# Swapping side chains in an antibody against acyl carrier protein

The target is acyl carrier protein from Enterocloster: MRDNVFEKVADILRDVLDAPELPVTEDMTMEDVEDWDSVAQMTIMSALESEFKIELSLDKIVAMTSVRSIVDAVMNMKE

The starting antibody Fv has a heavy chain (HC) and a light chain (LC), each numbered sequentially: VH: QVQLVQSGAEVKKPGESVKVSCKASGYTFDYHEIHWVRQAPGQGLEWMGWILLHVDMTQYNEKFKGRVTITADKSTSTAYMELSSLRSEDTAVYYCARMRKSHSYWGQGTTVTVSS VL: DIQMTQSPSSLSASVGDRVTITCKASQNIGNLLAWYQQKPGKAPKLLISSASTLQSGVPSRFSGSGSGTDFTLTISSLQPEDFATYFCQQLNLLPSTFGQGTKVEIK

Predicted complex (target, then binder):
Amino acid sequence: MRDNVFEKVADILRDVLDAPELPVTEDMTMEDVEDWDSVAQMTIMSALESEFKIELSLDKIVAMTSVRSIVDAVMNMKE
Amino acid sequence: QVQLVQSGAEVKKPGESVKVSCKASGYTFDYHEIHWVRQAPGQGLEWMGWILLHVDMTQYNEKFKGRVTITADKSTSTAYMELSSLRSEDTAVYYCARMRKSHSYWGQGTTVTVSS
Amino acid sequence: DIQMTQSPSSLSASVGDRVTITCKASQNIGNLLAWYQQKPGKAPKLLISSASTLQSGVPSRFSGSGSGTDFTLTISSLQPEDFATYFCQQLNLLPSTFGQGTKVEIK
């Protein structure tokens, strides 16, 4: 279910970015959050792999720069 | 509450090693980096290196020429910094810290004194 | 490595004075500069992030400005509790580097 994936992604973002009250939306991108840089992105991607038991290739990681693209990628790989 | 609690003061002789611990609480330990920074008496702060726990990656300041090793034990939420081949100029307060662009959290510091 | 140079290395001022501390980076760091306050025997305390963003709980008399290579910390009306050493830090490139510090003494 997409809503469950979105909530888990949002919780990972809040935790990794140290922003427990971050108002996560699907349109949110790395440019919108100061601490969401390339270093944080590495931790986010690794946390997503652990949470959803998936393996992300580098070319998928490069395209996963918004909350929507992250949720879409996770949904596609859980099939 | 985020807390970083460091091990106690150490007195060492030149040539020995020191291992400082930093116990973290109040957050998901694995999702956050730990930096190590030192401050010699009357001097400024000097970045030593960091560990990115979830990806198991470390980077070090080349100034220390491989004398620094940063590790972590996820089961105890504790990071470690080991400095080998100690010299008198390694006398300093050693801090662990979480440092982001928008905020930081610091341990209380660990004084290491190197004297013959 | 990016060298950070602070001015002055120390100063004395009276309560109520405006105090200005500068920090120069050896290369462009955008706005990736932090200002810290440190009192004897204590860890540094972050005052300002991203050159100008005041941290929660830090009095509004503290402000930061600048971008690129030239940065300024201002204390608009110095208070007795502001007696401390102040450091800048660049977060643009590893190793992260700090200015040598500015000691502020109140007369």

All structures and binding effects here are model predictions, not experimental findings.

## The acidic loops and the neighboring helix

Problem 1. Does aspartate in place of both HC Arg98 and LC Ser50 weaken or strengthen association with the target?

Solution. It greatly weakens predicted binding, so the starting design remains the reference, the best design so far. There, HC Arg98 forms a salt bridge with target Asp18, and LC Ser50 hydrogen-bonds to target Glu34. The variant cannot be placed reliably on the target. Repulsion between acids is a likely cause, though each swap's share is unknown.

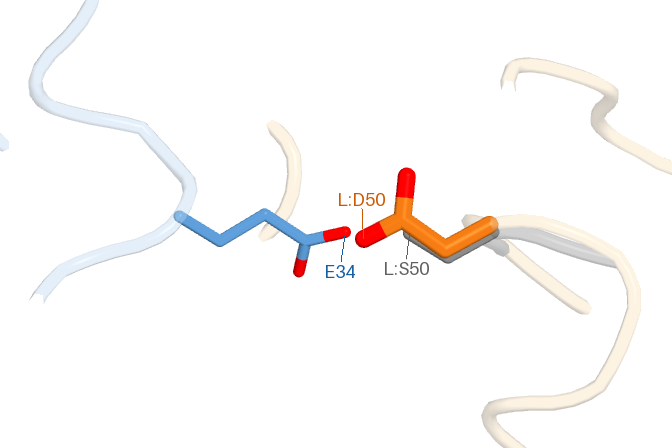
Aspartate (orange) in place of LC Ser50 (gray), overlaid on the earlier design's pose beside target Glu34 (blue). Each close-up shows one of several predicted models, with close polar atoms joined by dashes; only those that persist from model to model count as bonds in the text.

Problem 2. What is the net effect of alanine in place of HC His54 and threonine in place of HC Ser102?

Solution. A predicted gain in binding, and both swaps enter the reference. HC Ala54 gives up histidine's side-chain contacts with target Ser46 and Ala47, keeps the backbone hydrogen bond to Ser46, and rests against target Thr43. HC Thr102 preserves serine's hydrogen bonds to target Asp35 and adds packing against Glu34 and Asp35, plausibly through its extra methyl group. Either swap could be responsible.

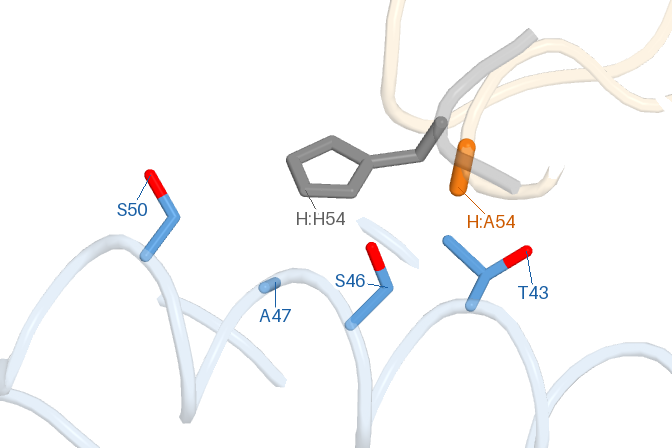
Alanine in place of HC His54, with target Thr43, Ser46 and Ala47.

Problem 3. Would isoleucine in place of HC Leu52 make the antibody bind any differently?

Solution. Yes, it is predicted to bind more strongly, and the swap is carried forward. Both side chains lie against target Val39, but isoleucine branches nearer the backbone and may fit better. Elsewhere, HC Glu33 now meets Val39, and HC Tyr105 replaces HC His103 in hydrogen-bonding to target Asp18. HC His32 regains contact with Asp18 but loses a hydrogen bond to target Asp15, so the benefit may be partly indirect.

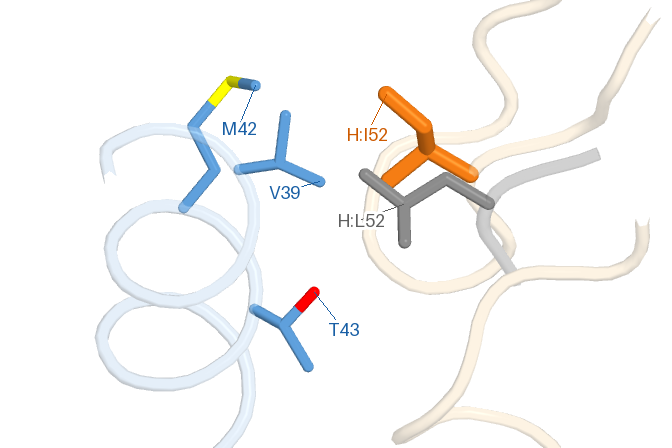
Isoleucine in place of HC Leu52, with target Val39, Met42 and Thr43.

## The heavy chain around target Val16 and Asp18

Problem 4. With tyrosine in place of HC His32, does binding match, exceed or fall short of the reference?

Solution. Predicted binding falls short, so histidine stays. Both rings lean on target Val16 and Asp18 and hydrogen-bond to the Asp15 backbone. Tyrosine adds bonds to the Val16 and Asp18 backbones, but HC Tyr105 loses its bond to Asp18. The larger ring may disturb its neighbors more than its new bonds repay.

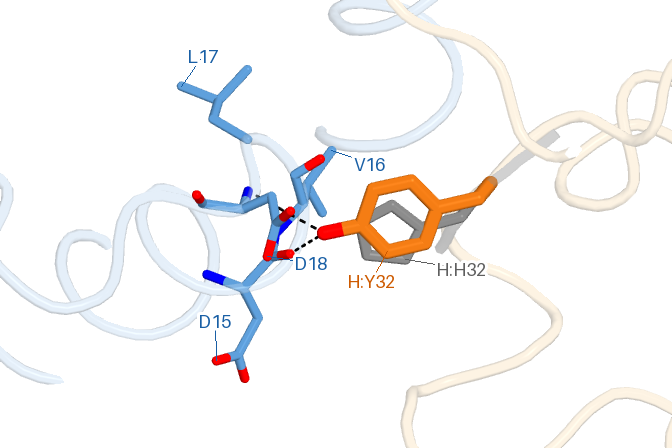
Tyrosine in place of HC His32, with target Asp15 through Asp18.

Problem 5. Would tryptophan in place of HC Tyr31 and glutamate in place of HC Tyr105 be a step backward?

Solution. Yes, modelled binding worsens sharply, and neither is kept. Tryptophan extends tyrosine's contacts with target Asp15, Val16 and Ala47 to Ile12 and Thr43. HC Glu105, however, trades a hydrogen bond to target Asp18 for a negative charge beside it. That repulsion plausibly outweighs the added packing, although tryptophan's own effect is unknown.

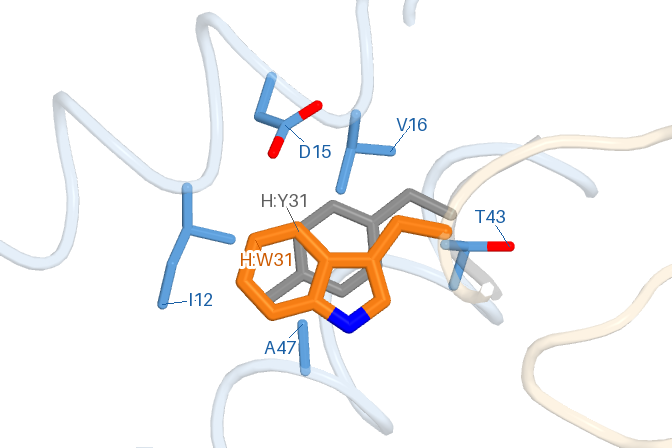
Tryptophan in place of HC Tyr31, with target Ile12, Asp15, Val16, Thr43 and Ala47.

Problem 6. Were the binder to carry lysine in place of HC Thr102 and asparagine in place of HC Tyr105, how would it fare?

Solution. It is expected to fare worse, so the reference stands. Lysine gains a salt bridge to target Glu34 but abandons threonine's packing and hydrogen bonds with target Asp35. The short asparagine loses tyrosine's bond to target Asp18. A new charge pair apparently cannot cover these losses.

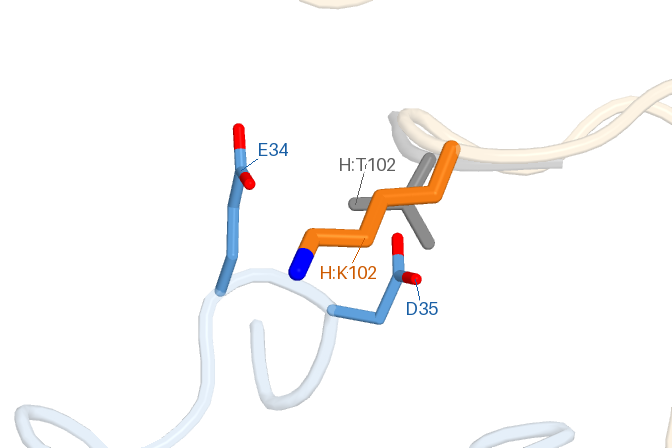
Lysine in place of HC Thr102, with target Glu34 and Asp35.

Problem 7. Do methionine in place of HC Arg100 and arginine in place of HC Tyr105 weaken or strengthen the association?

Solution. They weaken it in the model and are dropped. Methionine lies against target Leu17, Asp18 and Asp35, but lacks arginine's charge and its hydrogen bond to the target Val16 backbone. HC Arg105 finds no lasting partner, and HC His103 takes over bonding to Asp18. Positive charge seems useful only where it is well placed.

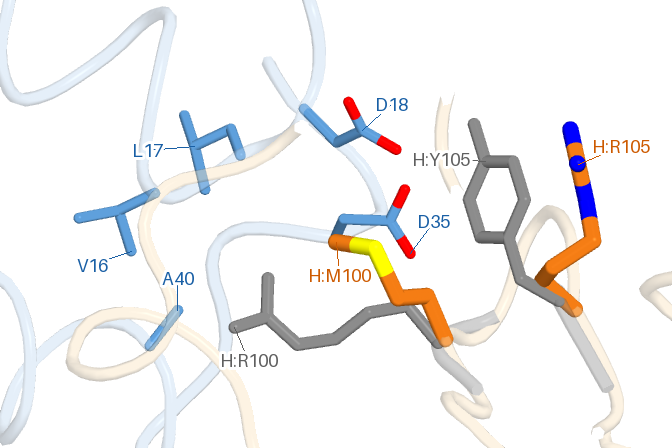
Methionine in place of HC Arg100 and arginine in place of HC Tyr105, with target Val16, Leu17, Asp18 and Asp35.

## The rim and the contacts just inside it

Problem 8. What is the net effect of aspartate in place of LC Asn31?

Solution. Essentially none is predicted, and asparagine stays. It only grazes target Glu34, and aspartate puts a like charge nearby. Water may screen the repulsion at this peripheral position.

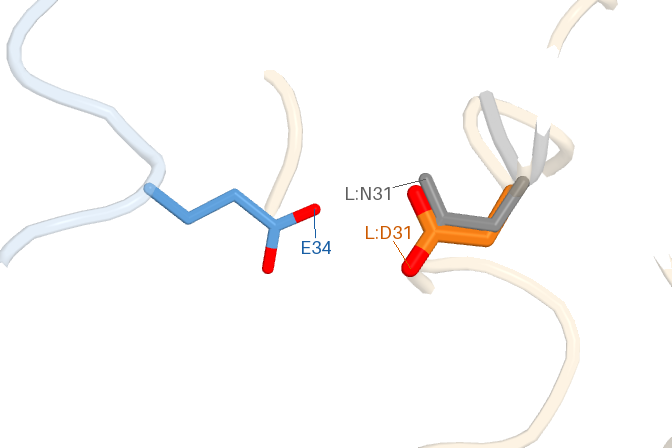
Aspartate in place of LC Asn31, with target Glu34.

Problem 9. Would leucine in place of HC Thr28 and asparagine in place of HC Asp30 change binding?

Solution. No, computed binding is much the same, and the reference stands. Leucine exchanges threonine's hydrogen bond to target Asp15 for packing, perhaps an even trade. HC position 30 only brushes target Thr43 either way.

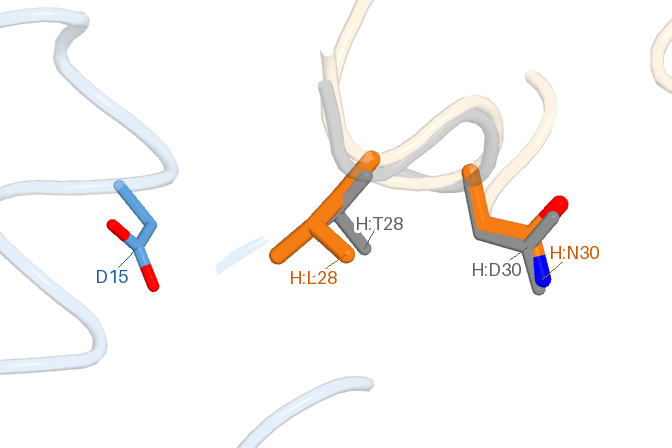
Leucine in place of HC Thr28 and asparagine in place of HC Asp30, with target Asp15.

Problem 10. Does arginine in place of LC Ser50 match, exceed or fall short of the reference's binding?

Solution. It roughly matches it in the model, so serine remains. Arginine rests against target Glu34 without forming a salt bridge, and serine's hydrogen bond is gone. The bond to target Asp18 also passes from HC Tyr105 to HC His103. Neighboring opposite charges do not necessarily pair.

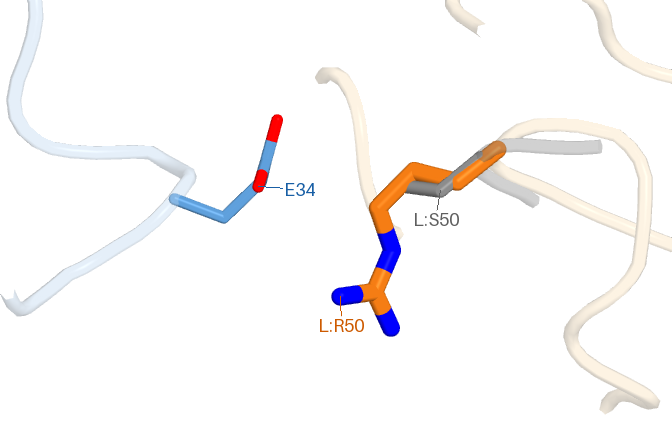
Arginine in place of LC Ser50, with target Glu34.

Problem 11. Would tyrosine in place of HC Asp30 and threonine in place of HC Tyr31 be a step backward?

Solution. Yes, predicted binding worsens, and both are discarded. HC Tyr30, like aspartate, hardly reaches target Thr43. HC Thr31 touches only target Val16, where the ring also covers Asp15 and Ala47, making lost packing a likely cause. In addition, HC His32 shifts its hydrogen bond from the Asp15 backbone to that of Val16, and HC Tyr105 releases target Asp18.

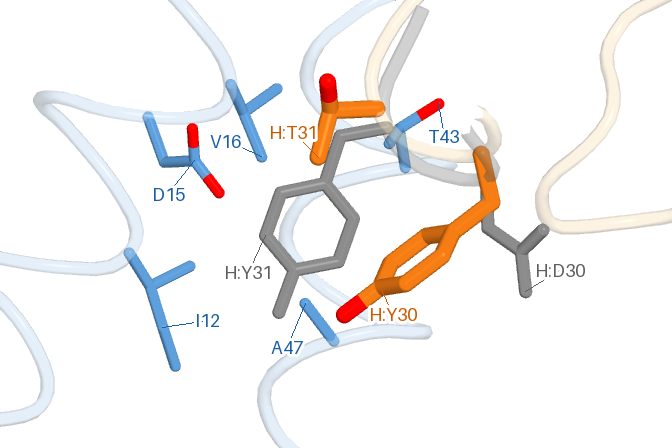
Threonine in place of HC Tyr31 and tyrosine in place of HC Asp30, with target Asp15, Val16, Thr43 and Ala47.

Problem 12. How would the binder fare with aspartate in place of HC Arg100 and glutamate in place of LC Asn31?

Solution. It is expected to fare far worse, and neither is kept. No dependable bound structure emerges. In the reference, HC Arg100 bonds to the target Val16 backbone, while LC Asn31 skims target Glu34. Since round 8 tolerates an acid at LC position 31, suspicion falls on reversing arginine's charge among the target's aspartates.

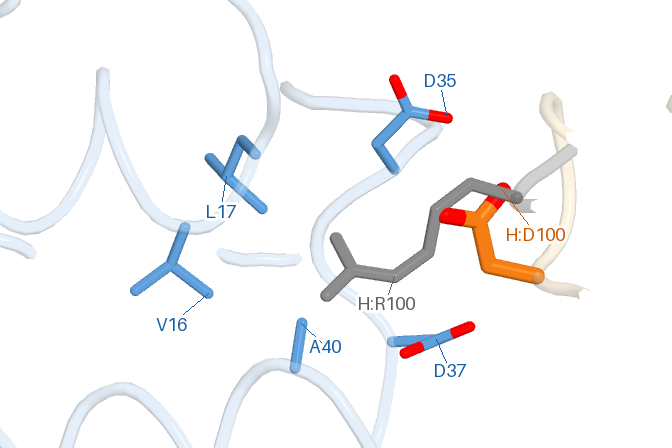
Aspartate in place of HC Arg100, with target Val16, Asp35 and Asp37.

Problem 13. Does tyrosine in place of HC Asp30, alone, weaken or strengthen the association?

Solution. Neither, by prediction, and the reference is unchanged. Aspartate grazes target Thr43, and tyrosine merely grazes target Ser50 as well. This points to the removal of HC Tyr31 as the cost in round 11.

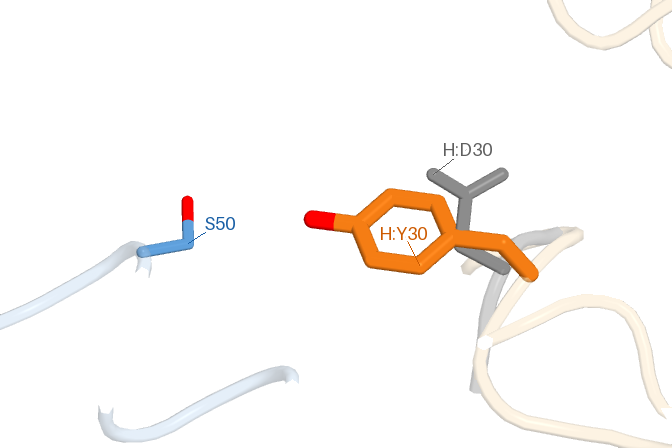
Tyrosine in place of HC Asp30, with target Ser50.

## The first and third heavy-chain loops

Problem 14. What is the net effect of leucine in place of HC Asp30 and lysine in place of HC His103?

Solution. A gain in predicted binding, and both join the reference. HC His103 has only glancing contact with target Asp18 and Asp35. The long, positive lysine packs against Asp18, forms a salt bridge with it and hydrogen-bonds to its backbone. HC Leu30 still scarcely meets target Thr43, so lysine is the likelier contributor, though it is not tested alone.

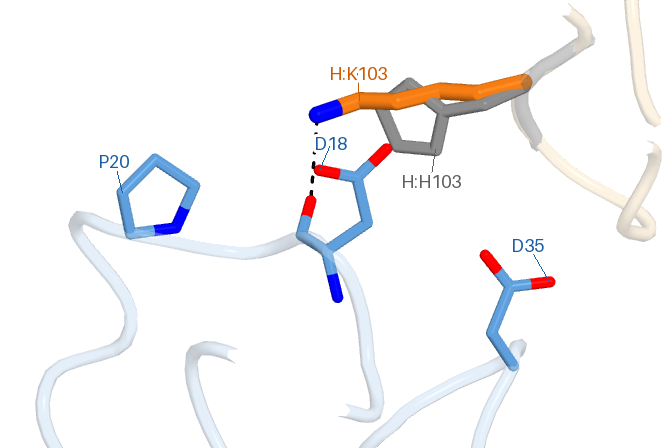
Lysine in place of HC His103, with target Asp18, Pro20 and Asp35.

Problem 15. Would arginine in place of HC Lys103 make the antibody bind any differently?

Solution. No, modelled binding is about equal, so lysine stays. Arginine loses the packing against target Asp18 but preserves the salt bridge and the bond to its backbone. A long, positive hydrogen-bond donor seems to be what matters.

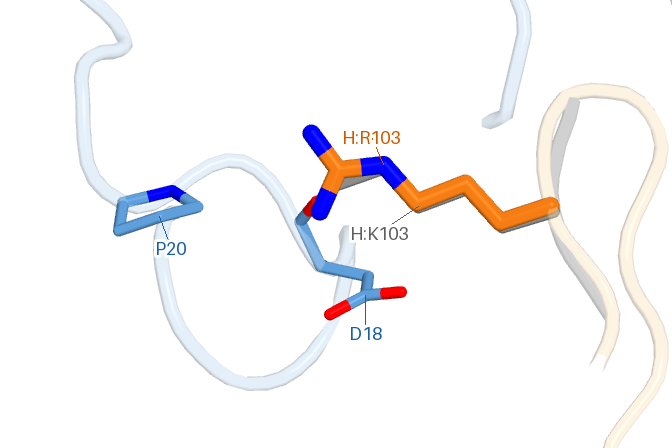
Arginine in place of HC Lys103, with target Asp18 and Pro20.

Problem 16. With arginine in place of HC Leu30, does binding match, exceed or fall short of the reference?

Solution. It is predicted to match, and leucine remains. Both skim target Thr43, and arginine also brushes target Ser50. This position probably makes too little contact for its chemistry to count.

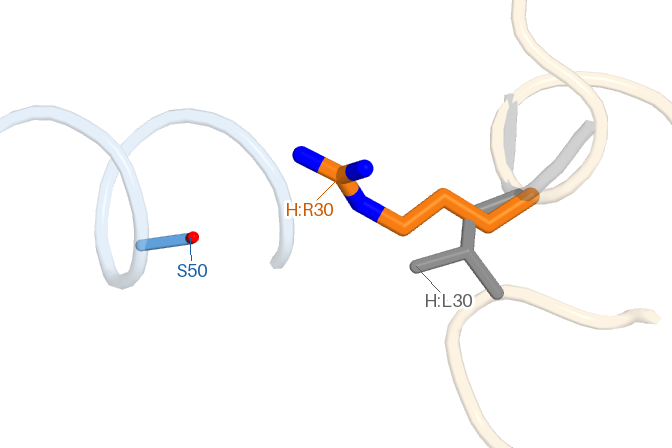
Arginine in place of HC Leu30, with target Ser50.

Problem 17. Would serine in place of HC Thr28 and isoleucine in place of HC Arg100 be a step backward?

Solution. Yes, a large one in predicted binding, and neither is kept. Serine retains the hydrogen bond to target Asp15. Isoleucine loses the bond to the target Val16 backbone and sets a nonpolar group against target Asp18 and Asp35. HC His32 also slips off Asp18, while HC Lys101 gains contact with target Glu34. Every round that removes HC Arg100 fares worse, suggesting that it matters, although each includes a second swap.

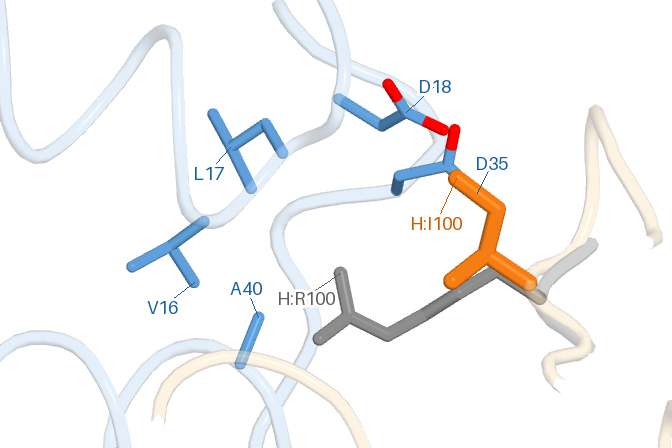
Isoleucine in place of HC Arg100, with target Val16, Asp18 and Asp35.

## The whole interface

The best design comes from round 14 and carries HC Leu30, Ile52, Ala54, Thr102 and Lys103. It has a confidently modelled interface and is predicted to bind far better than the start.

Its sequence is: VH: QVQLVQSGAEVKKPGESVKVSCKASGYTFLYHEIHWVRQAPGQGLEWMGWIILAVDMTQYNEKFKGRVTITADKSTSTAYMELSSLRSEDTAVYYCARMRKTKSYWGQGTTVTVSS VL: DIQMTQSPSSLSASVGDRVTITCKASQNIGNLLAWYQQKPGKAPKLLISSASTLQSGVPSRFSGSGSGTDFTLTISSLQPEDFATYFCQQLNLLPSTFGQGTKVEIK

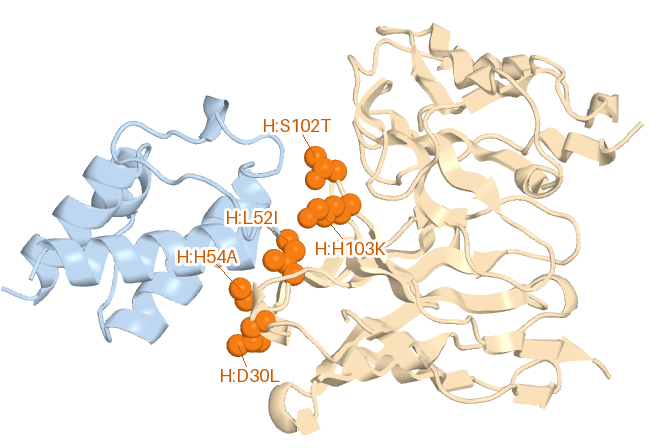
The final complex, with the target pale blue, the binder pale orange and side chains that differ from the start as orange spheres.

The predictions favor positive charges and hydrogen-bond donors placed precisely along the target's acidic loops. HC Arg98, lysine or arginine at HC position 103, and HC Tyr105 converge on target Asp18. HC Lys101 pairs with target Asp37, HC Thr102 holds target Asp35, and HC Arg100 reaches the target Val16 backbone.

Against the helices, they favor fit over bulk: a tyrosine ring at HC position 31 across target Val16 and Ala47, histidine at HC position 32, and isoleucine at HC position 52, which joins HC Trp50 on target Val39. A small alanine suits HC position 54, at least alongside HC Thr102.

HC positions 28 and 30 appear tolerant, and the single swaps at LC positions 31 and 50 change little. The predictions argue against acids at HC positions 98, 100 and 105, nonpolar replacements for HC Arg100, and sacrificing the hydrogen bonds to target Asp35 for a new salt bridge.